# Side-chain chemistry of a minibinder against a Shimia VOC family protein

The site on this VOC family protein, from an unclassified Shimia, mixes nonpolar side chains with acidic residues and exposed backbone groups. A binder has to cover the greasy surface while compensating the polar groups that it cuts off from water.

Target sequence: MALAALTNIITLSISVSDRHASAAWFEEKLGFTLRYHLDDVGWSELNTKTDGVILGMGEQAEPKPGNCVPVFGVEDMEAARSALEAANVRFDGPTQEIPEMVKLATFYDPDNNAFMLAQDLSSQ

Starting design, a helical minibinder of 92 residues: SAERIARKIRRLIYLVEYLLKHGKDLTPDERRMLRAMLEALRELLEAVESGSVEISDEFEEISNEMLIKMAFILHQLFRKNGKSFNEVLAQQ

Computed backbone of the complex, before any changes:
Amino acid sequence: MALAALTNIITLSISVSDRHASAAWFEEKLGFTLRYHLDDVGWSELNTKTDGVILGMGEQAEPKPGNCVPVFGVEDMEAARSALEAANVRFDGPTQEIPEMVKLATFYDPDNNAFMLAQDLSSQ
Amino acid sequence: SAERIARKIRRLIYLVEYLLKHGKDLTPDERRMLRAMLEALRELLEAVESGSVEISDEFEEISNEMLIKMAFILHQLFRKNGKSFNEVLAQQ
Repeated sequence: MALAALTNIITLSISVSDRHASAAWFEEKLGFTLRYHLDDVGWSELNTKTDGVILGMGEQAEPKPGNCVPVFGVEDMEAARSALEAANVRFDGPTQEIPEMVKLATFYDPDNNAFMLAQDLSSQ
Repeated sequence: SAERIARKIRRLIYLVEYLLKHGKDLTPDERRMLRAMLEALRELLEAVESGSVEISDEFEEISNEMLIKMAFILHQLFRKNGKSFNEVLAQQ
């Protein structure tokens, strides 16, 4: 038995400069939905598209990105990237591909927190 | 098929070897991780090519999942080094 008896919930915590703006950004760009804002303590949470995975946002005047990079799956990398770029989402370099394996792309939120998209090519 | 899996493994080995040889901003921890990854990939390739493992649908699925997770790691290191998989694999 593992030493830590974990539950089936994970909260991915990032730092942002404006929690209400970031919530709207993630809702528009990635389809996340608001759980709540706790304005007195500067904390907000969004539901991601994955059951049990929550995006938590702590507010800071000058947020610094961490080293955790969440990876979200997509069925069609080109469609997802094109839609996000048309909405002025900044991507870091070209989509990287390993043939018959995967397409990967890194993008940034307004506070420079890094996220990835991954398209599985292994079954094609 | 064993051949499809072997091609994927060789592509990852090539990328890992590229970073070990040409990577400029790799930390000592990152280099140790890349060497461990290389050893694991070489062992898997040997097992696949020698026929010492049965290439079932389940083996192929688990292998593909593992190889893709290694690619997540390599993607970040390639970004850090200003190179992409695409341009490096084209040299192969």

All structures and outcomes here were computed rather than measured. Each step mutated the incumbent, the best design so far, and its mutations were carried forward only if the variant replaced it.

## The target strand and loop facing helices 1, 3 and 4

Step 1, Phe85→Arg, replaced a binder ring that lay against target Gln96, Glu97 and Ile98. Computed binding went down sharply. No reliable pose emerged, perhaps because a flexible, charged side chain covered this strand poorly.

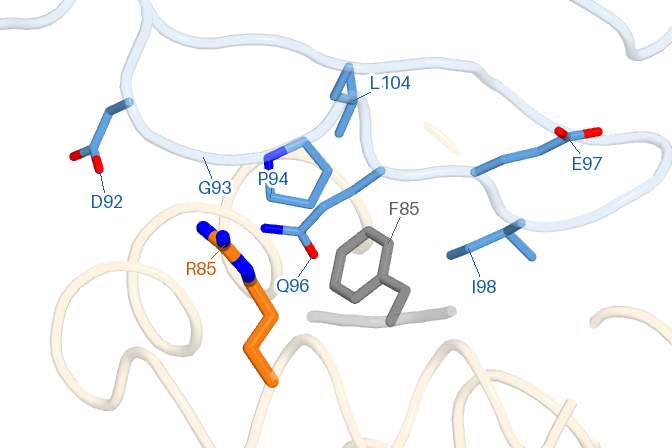
Phe85→Arg overlaid on the incumbent's pose near target Gln96 and Ile98, with the old side chain gray, the new one orange and target residues blue. Each close-up shows one of several predicted models, with close polar atoms joined by dashes; the text goes by what most predictions agree on, which may be fewer bonds.

In step 2, Ile68→Gln/Ala71→Arg/Phe85→Thr changed that ring again, along with an isoleucine resting on target Met101 and Val102 and an alanine grazing the same patch. The predicted effect was strongly negative. The binder could not be placed with confidence, plausibly because polar groups now faced nonpolar surface.

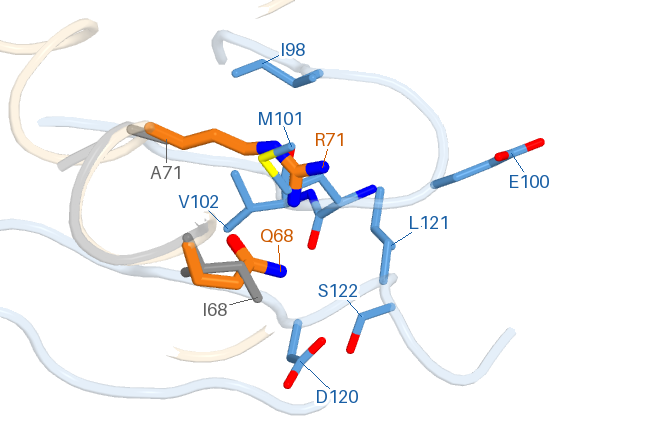
Ala71→Arg and Ile68→Gln overlaid on the incumbent's pose near target Ile98, Met101 and Val102.

Step 3 made Lys8→Asp/Gln76→Met/Leu89→Lys. The lysine had touched target Glu100 and Met101 and hydrogen-bonded to the Glu100 backbone; the other residues made marginal contact. The variant was expected to be a much weaker binder. Its pose was uncertain, though repulsion between the aspartate and target Glu100 may have contributed.

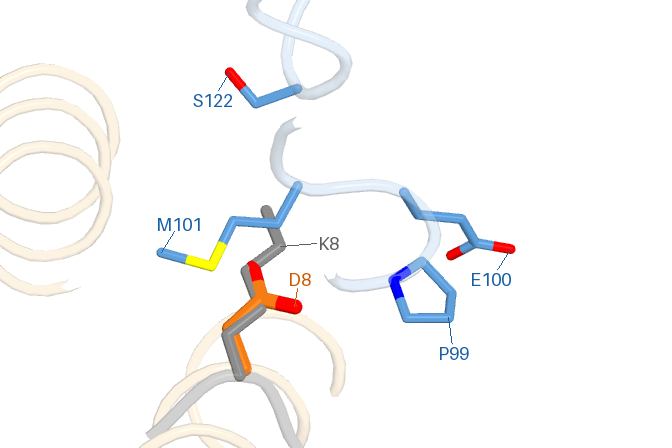
Lys8→Asp beside target Glu100 and Met101.

Step 4, Arg4→Tyr/Phe78→Leu/Ser84→Asp, altered an arginine grazing target Glu100, a phenylalanine grazing Gln96 and a serine resting on Gln96. Computed binding went down. The tyrosine and aspartate formed new hydrogen bonds, but binder Lys8 and His75 lost theirs to target Glu100 and Gln96, possibly outweighing the gains.

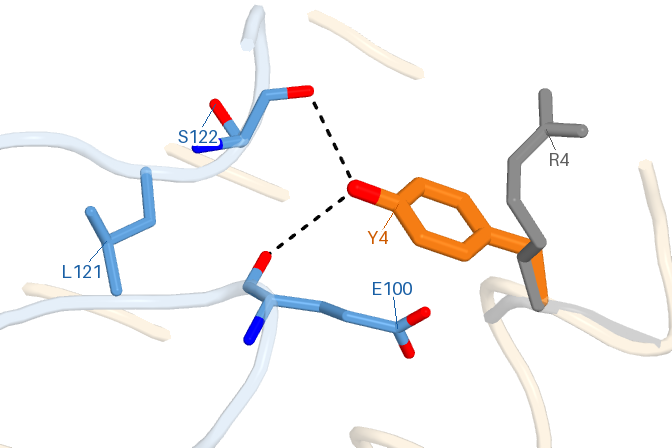
Arg4→Tyr near target Glu100 and Ser122.

Step 5 introduced Tyr18→Trp/His75→Tyr/Asn86→Gln. The histidine had lain against target Leu104, Ala105 and Met116 and hydrogen-bonded to Gln96 and Thr106. The asparagine bonded to the backbone of target Thr95 and Glu97, and binder Tyr18 had no lasting contact. Computed binding went up greatly, and the variant became the incumbent.

Binder Tyr75 retained the packing and the Thr106 side-chain bond, exchanging the Gln96 bond for one to the target's Thr106 backbone. Contacts at the other two positions were unchanged, so the longer reach of the phenol was the likeliest cause, although it was not isolated.

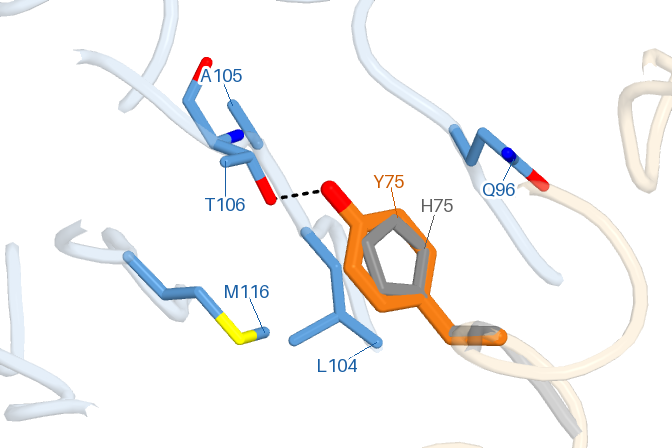
His75→Tyr among target Gln96, Leu104, Thr106 and Met116, with the old binder overlaid on the new pose.

## Target Val41, Thr106 and the Glu100 loop

Step 6, Met33→Arg, replaced a methionine lying against target Val41. The predicted effect was negative. The arginine found no stable partner, and binder Met37 and Ala40 also lost contact, suggesting that nonpolar packing on the valine helped seat helix 2.

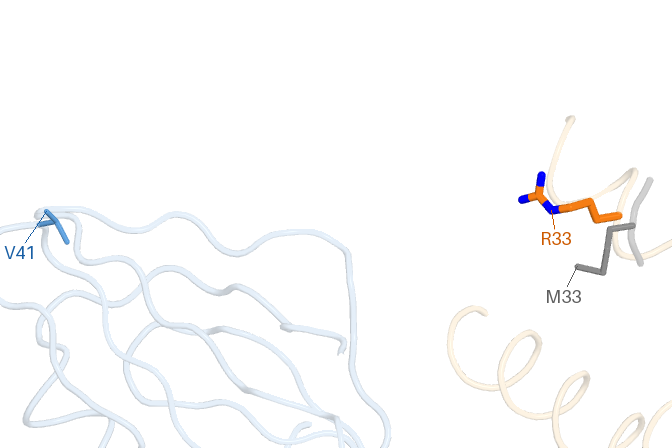
Met33→Arg beside target Val41.

In step 7, Arg7→Ala/Lys69→His/Tyr75→Phe changed residues that formed salt bridges with target Glu100 and Glu45 and hydrogen bonds with Thr106, respectively. Computed binding fell steeply. The phenylalanine still packed but lacked the bonding hydroxyl, the histidine made only a hydrogen bond to target Glu45, and the alanine lost contact. Any of these polar losses could have mattered.

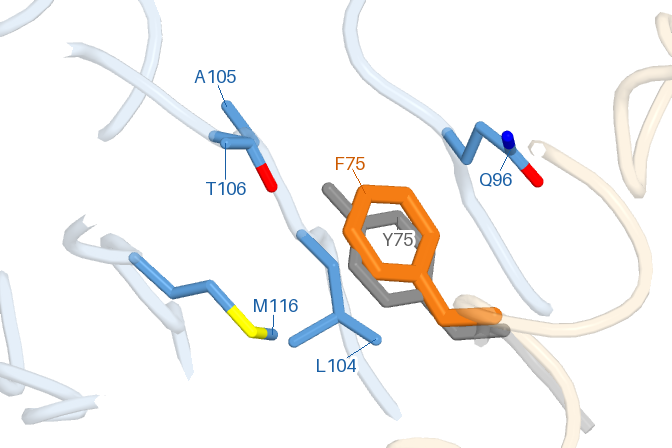
Tyr75→Phe among target Leu104, Thr106 and Met116.

Step 8 made Lys8→Arg alone, at the lysine touching target Glu100 and Met101. The variant was expected to be a weaker binder. Arginine kept the backbone bond and added another to target Ser122, but no longer packed against Glu100. Fit apparently mattered beyond positive charge.

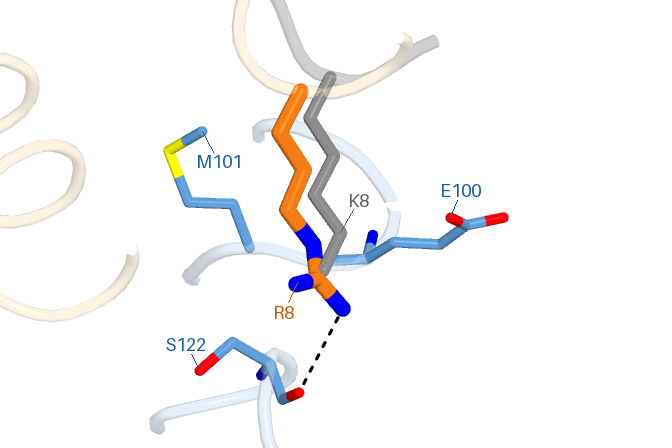
Lys8→Arg near target Glu100, Met101 and Ser122.

Step 9 combined Arg11→Trp/Leu12→Trp/Tyr75→Phe, at residues contacting target Ile98 and Pro99, Met101, and Thr106, respectively. The predicted effect was large and negative. All the new rings packed, but hydrogen bonds to target Pro99 and Thr106 disappeared, and binder Lys8 left target Glu100. The missing hydroxyl and crowding by the tryptophans were both plausible causes.

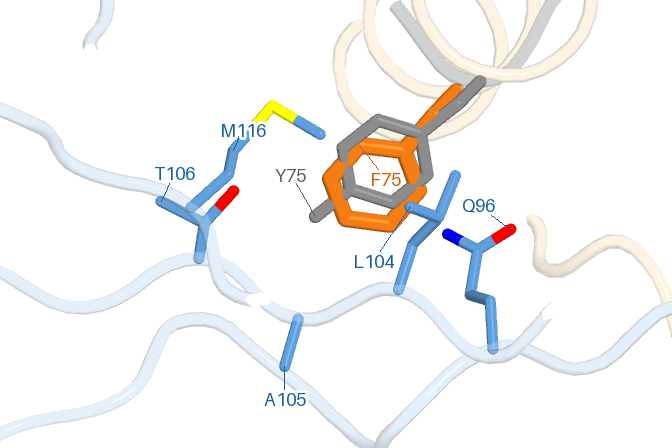
Tyr75→Phe with target Gln96, Ala105 and Thr106.

In step 10, Lys8→Arg/Leu67→Ile/Ile73→Val repeated the step 8 mutation and altered residues resting on target Met101 and on Val41 and Trp43. Computed binding dropped greatly. The arginine behaved as before and binder Ile67 kept its contact, whereas the shorter Val73 lost touch with the target, which may have added to the cost.

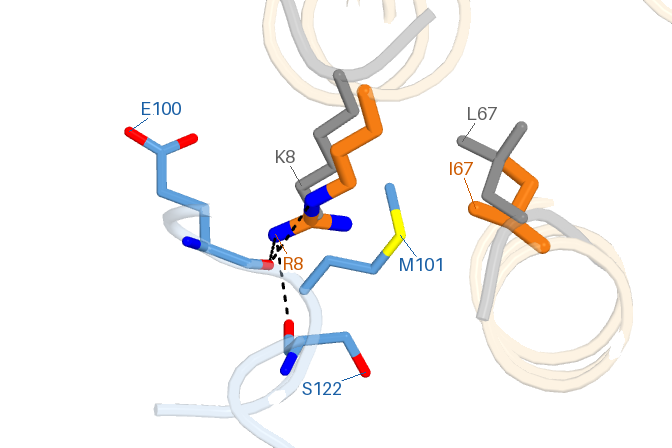
Lys8→Arg and Leu67→Ile around target Glu100, Met101 and Ser122.

Step 11, Lys8→Met/Leu15→Phe/Ala40→Leu, changed residues touching target Glu100, Ile98 and Asp40, respectively. A much weaker binder was predicted. The phenylalanine stayed on target Ile98, but the leucine only grazed Asp40 and the methionine kept just Met101. New bonds from binder Arg4 to the target backbone evidently did not compensate.

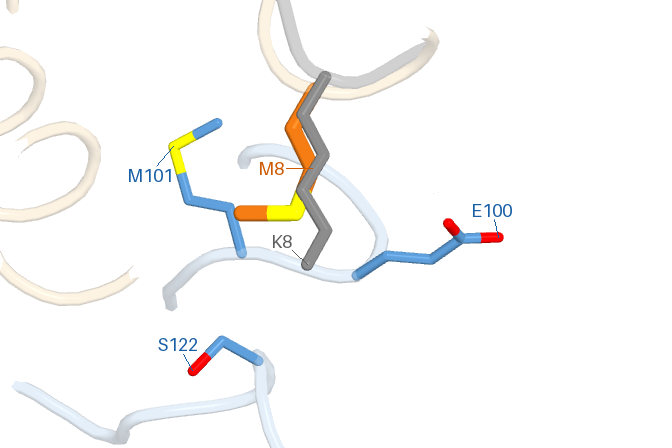
Lys8→Met beside target Glu100 and Met101.

## The Trp43 strand and surrounding target surface

Step 12 made Arg11→Tyr/Glu65→Ser/Ile73→Arg. The arginine had touched target Ile98 and bonded to the Pro99 backbone, the glutamate paired with target Arg35 but sat near Glu45, and the isoleucine covered target Val41 and Trp43. The predicted effect was positive, and this variant became the incumbent.

Binder Arg73 preserved the packing and added hydrogen bonds to the backbone of target Val41, Gly42 and Glu59. Binder Tyr11 packed without the old bond, while Ser65 gave up both the salt bridge and the like-charge approach. The new backbone bonds, reduced repulsion or both could explain the gain.

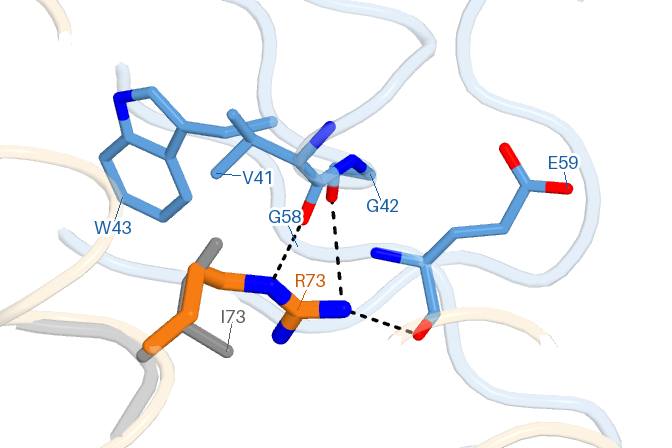
Ile73→Arg among target Val41, Gly42, Trp43 and Glu59.

Step 13, Arg4→Glu/Ser84→Lys/Phe85→Leu, revisited the arginine near target Glu100, the serine on Gln96 and the ring spanning Gln96 to Ile98. Computed binding went far down. The lysine gained a salt bridge with target Asp92, but the leucine missed Glu97, and binder Lys8 lost its backbone bond. Reduced coverage of the strand may have contributed.

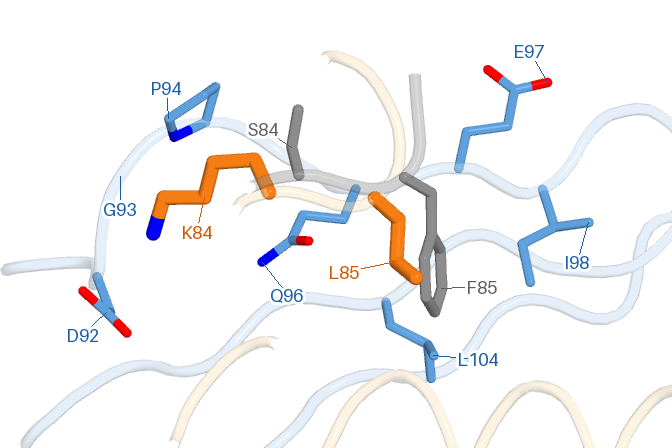
Phe85→Leu and Ser84→Lys near target Asp92, Gln96 and Ile98.

In step 14, Ile68→Glu/Lys69→Tyr/Met70→Leu replaced the isoleucine on target Met101 and Val102, the lysine paired with Glu45 and a methionine on Val41. The variant was expected to bind far more weakly. The leucine kept its contact, but the salt bridge vanished and the glutamate lay near target Asp120. Both charge changes probably suited this acidic surface poorly.

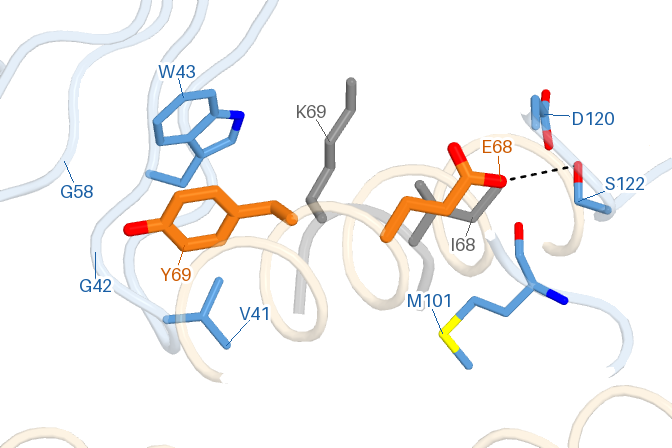
Lys69→Tyr and Ile68→Glu with target Trp43, Met101 and Asp120.

Step 15, Lys8→Asn, changed only the lysine bonded to the target's Glu100 backbone. Computed binding declined. Asparagine touched target Met101 alone and was presumably too short to engage Glu100, against which none of the lysine's replacements had been seen to pack.

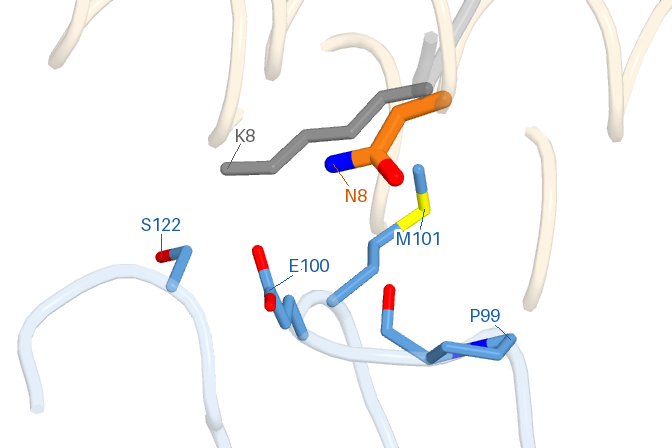
Lys8→Asn beside target Glu100 and Met101.

## The target's Ile98 patch and acidic rim

Step 16 introduced Tyr11→Val/Ala40→Gly/Phe78→Tyr. The tyrosine had covered target Ile98 and Pro99, the alanine touched Asp40, and the phenylalanine grazed Gln96. The predicted effect was strongly negative. All three replacements made only glancing contact, so lost packing was a likely cause, perhaps compounded by glycine's low helix propensity.

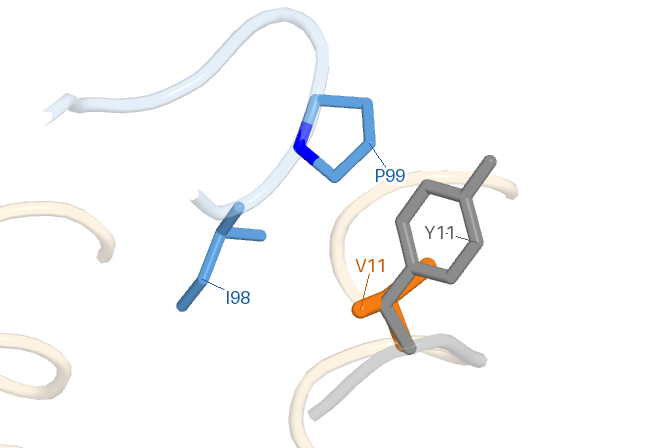
Tyr11→Val near target Ile98 and Pro99.

Step 17, Met37→Lys/Arg79→Tyr/Ser84→Phe, changed a methionine on target Val41, an arginine engaging Asp92, Thr106 and Tyr108, and the serine on Gln96. Computed binding went down sharply. The phenylalanine added contact with target Pro94, but the lysine left Val41 and the tyrosine held only Asp92, without a salt bridge. These losses probably dominated.

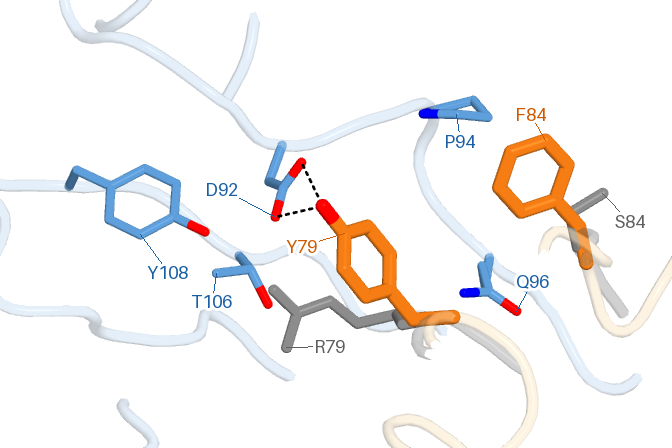
Arg79→Tyr and Ser84→Phe near target Asp92, Pro94, Gln96 and Tyr108.

In step 18, Ala36→Arg replaced an alanine that scarcely reached target Asp40. The variant was expected to be a stronger binder and became the incumbent. The arginine formed a salt bridge with target Asp40 and a hydrogen bond to the Asp39 backbone. It likely helped by engaging the acidic rim without displacing existing contacts.

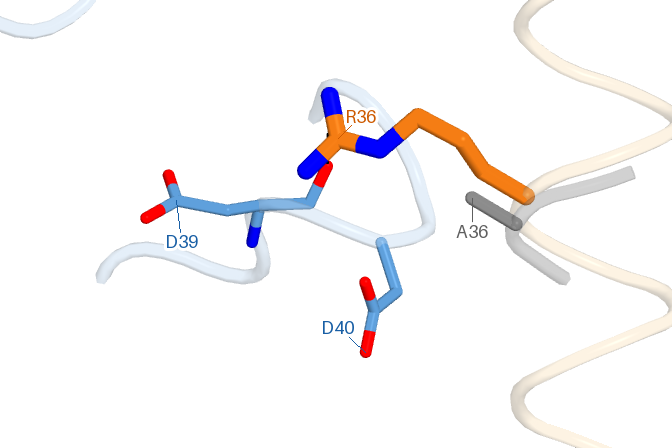
Ala36→Arg beside target Asp39 and Asp40.

Step 19, Ala71→Ile, enlarged an alanine in light contact with target Ile98, Met101, Val102 and Leu104. The predicted effect was negative. The isoleucine packed into this patch, but binder Leu12 and Leu15 lost their contacts and Lys8 its hydrogen bond, suggesting that the added bulk pushed helix 1 away.

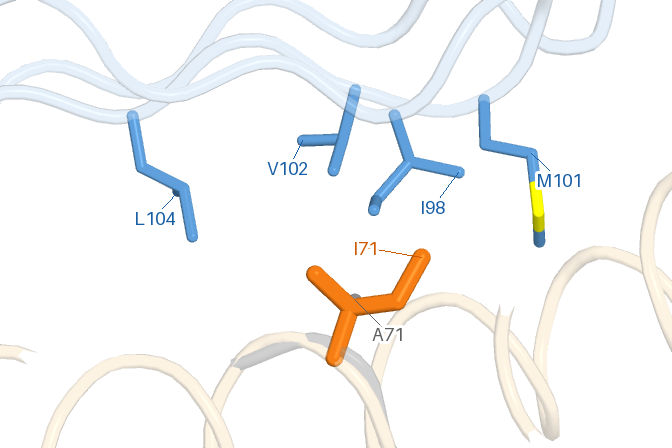
Ala71→Ile among target Ile98, Met101, Val102 and Leu104.

## The interface as a whole

The best design came from step 18 and was expected to be a much stronger binder than the start. It carried Arg11→Tyr/Tyr18→Trp/Ala36→Arg/Glu65→Ser/Ile73→Arg/His75→Tyr/Asn86→Gln.

Its sequence: SAERIARKIRYLIYLVEWLLKHGKDLTPDERRMLRRMLEALRELLEAVESGSVEISDEFEEISNSMLIKMAFRLYQLFRKNGKSFQEVLAQQ

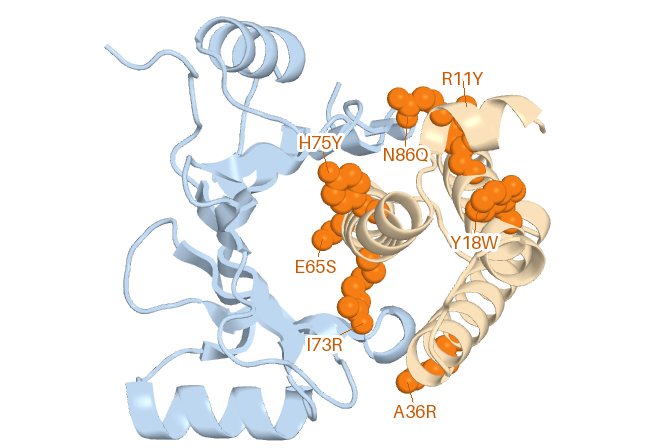
The final complex, with the target pale blue, the binder pale orange and side chains that differ from the start as orange spheres.

The predictions favored nonpolar coverage of target Ile98, Met101 and Val102 by binder Tyr11, Leu12, Leu15, Leu67, Ile68 and Phe85, with a small residue at 71. They also favored methionine at binder position 33, and possibly 37, against target Val41.

Around these patches, the preferred side chains reached specific polar partners. Binder Lys8 met the target's Glu100 backbone, Arg73 the backbone around Gly42, and Tyr75 offered a hydroxyl to Thr106. Binder Arg7, Arg36, Lys69 and Arg79 paired with target Glu100, Asp40, Glu45 and Asp92, respectively. Only positions 8, 33, 36, 71 and 85 were changed alone, so the other preferences are less certain.

The predictions disfavored charged residues in place of the nonpolar contacts at 33 and 85, extra bulk at 71 and every tested replacement of Lys8. Variants that put acids beside target carboxylates or removed the Tyr75 hydroxyl also fared poorly. New contacts tended to raise computed binding when the surrounding ones largely survived.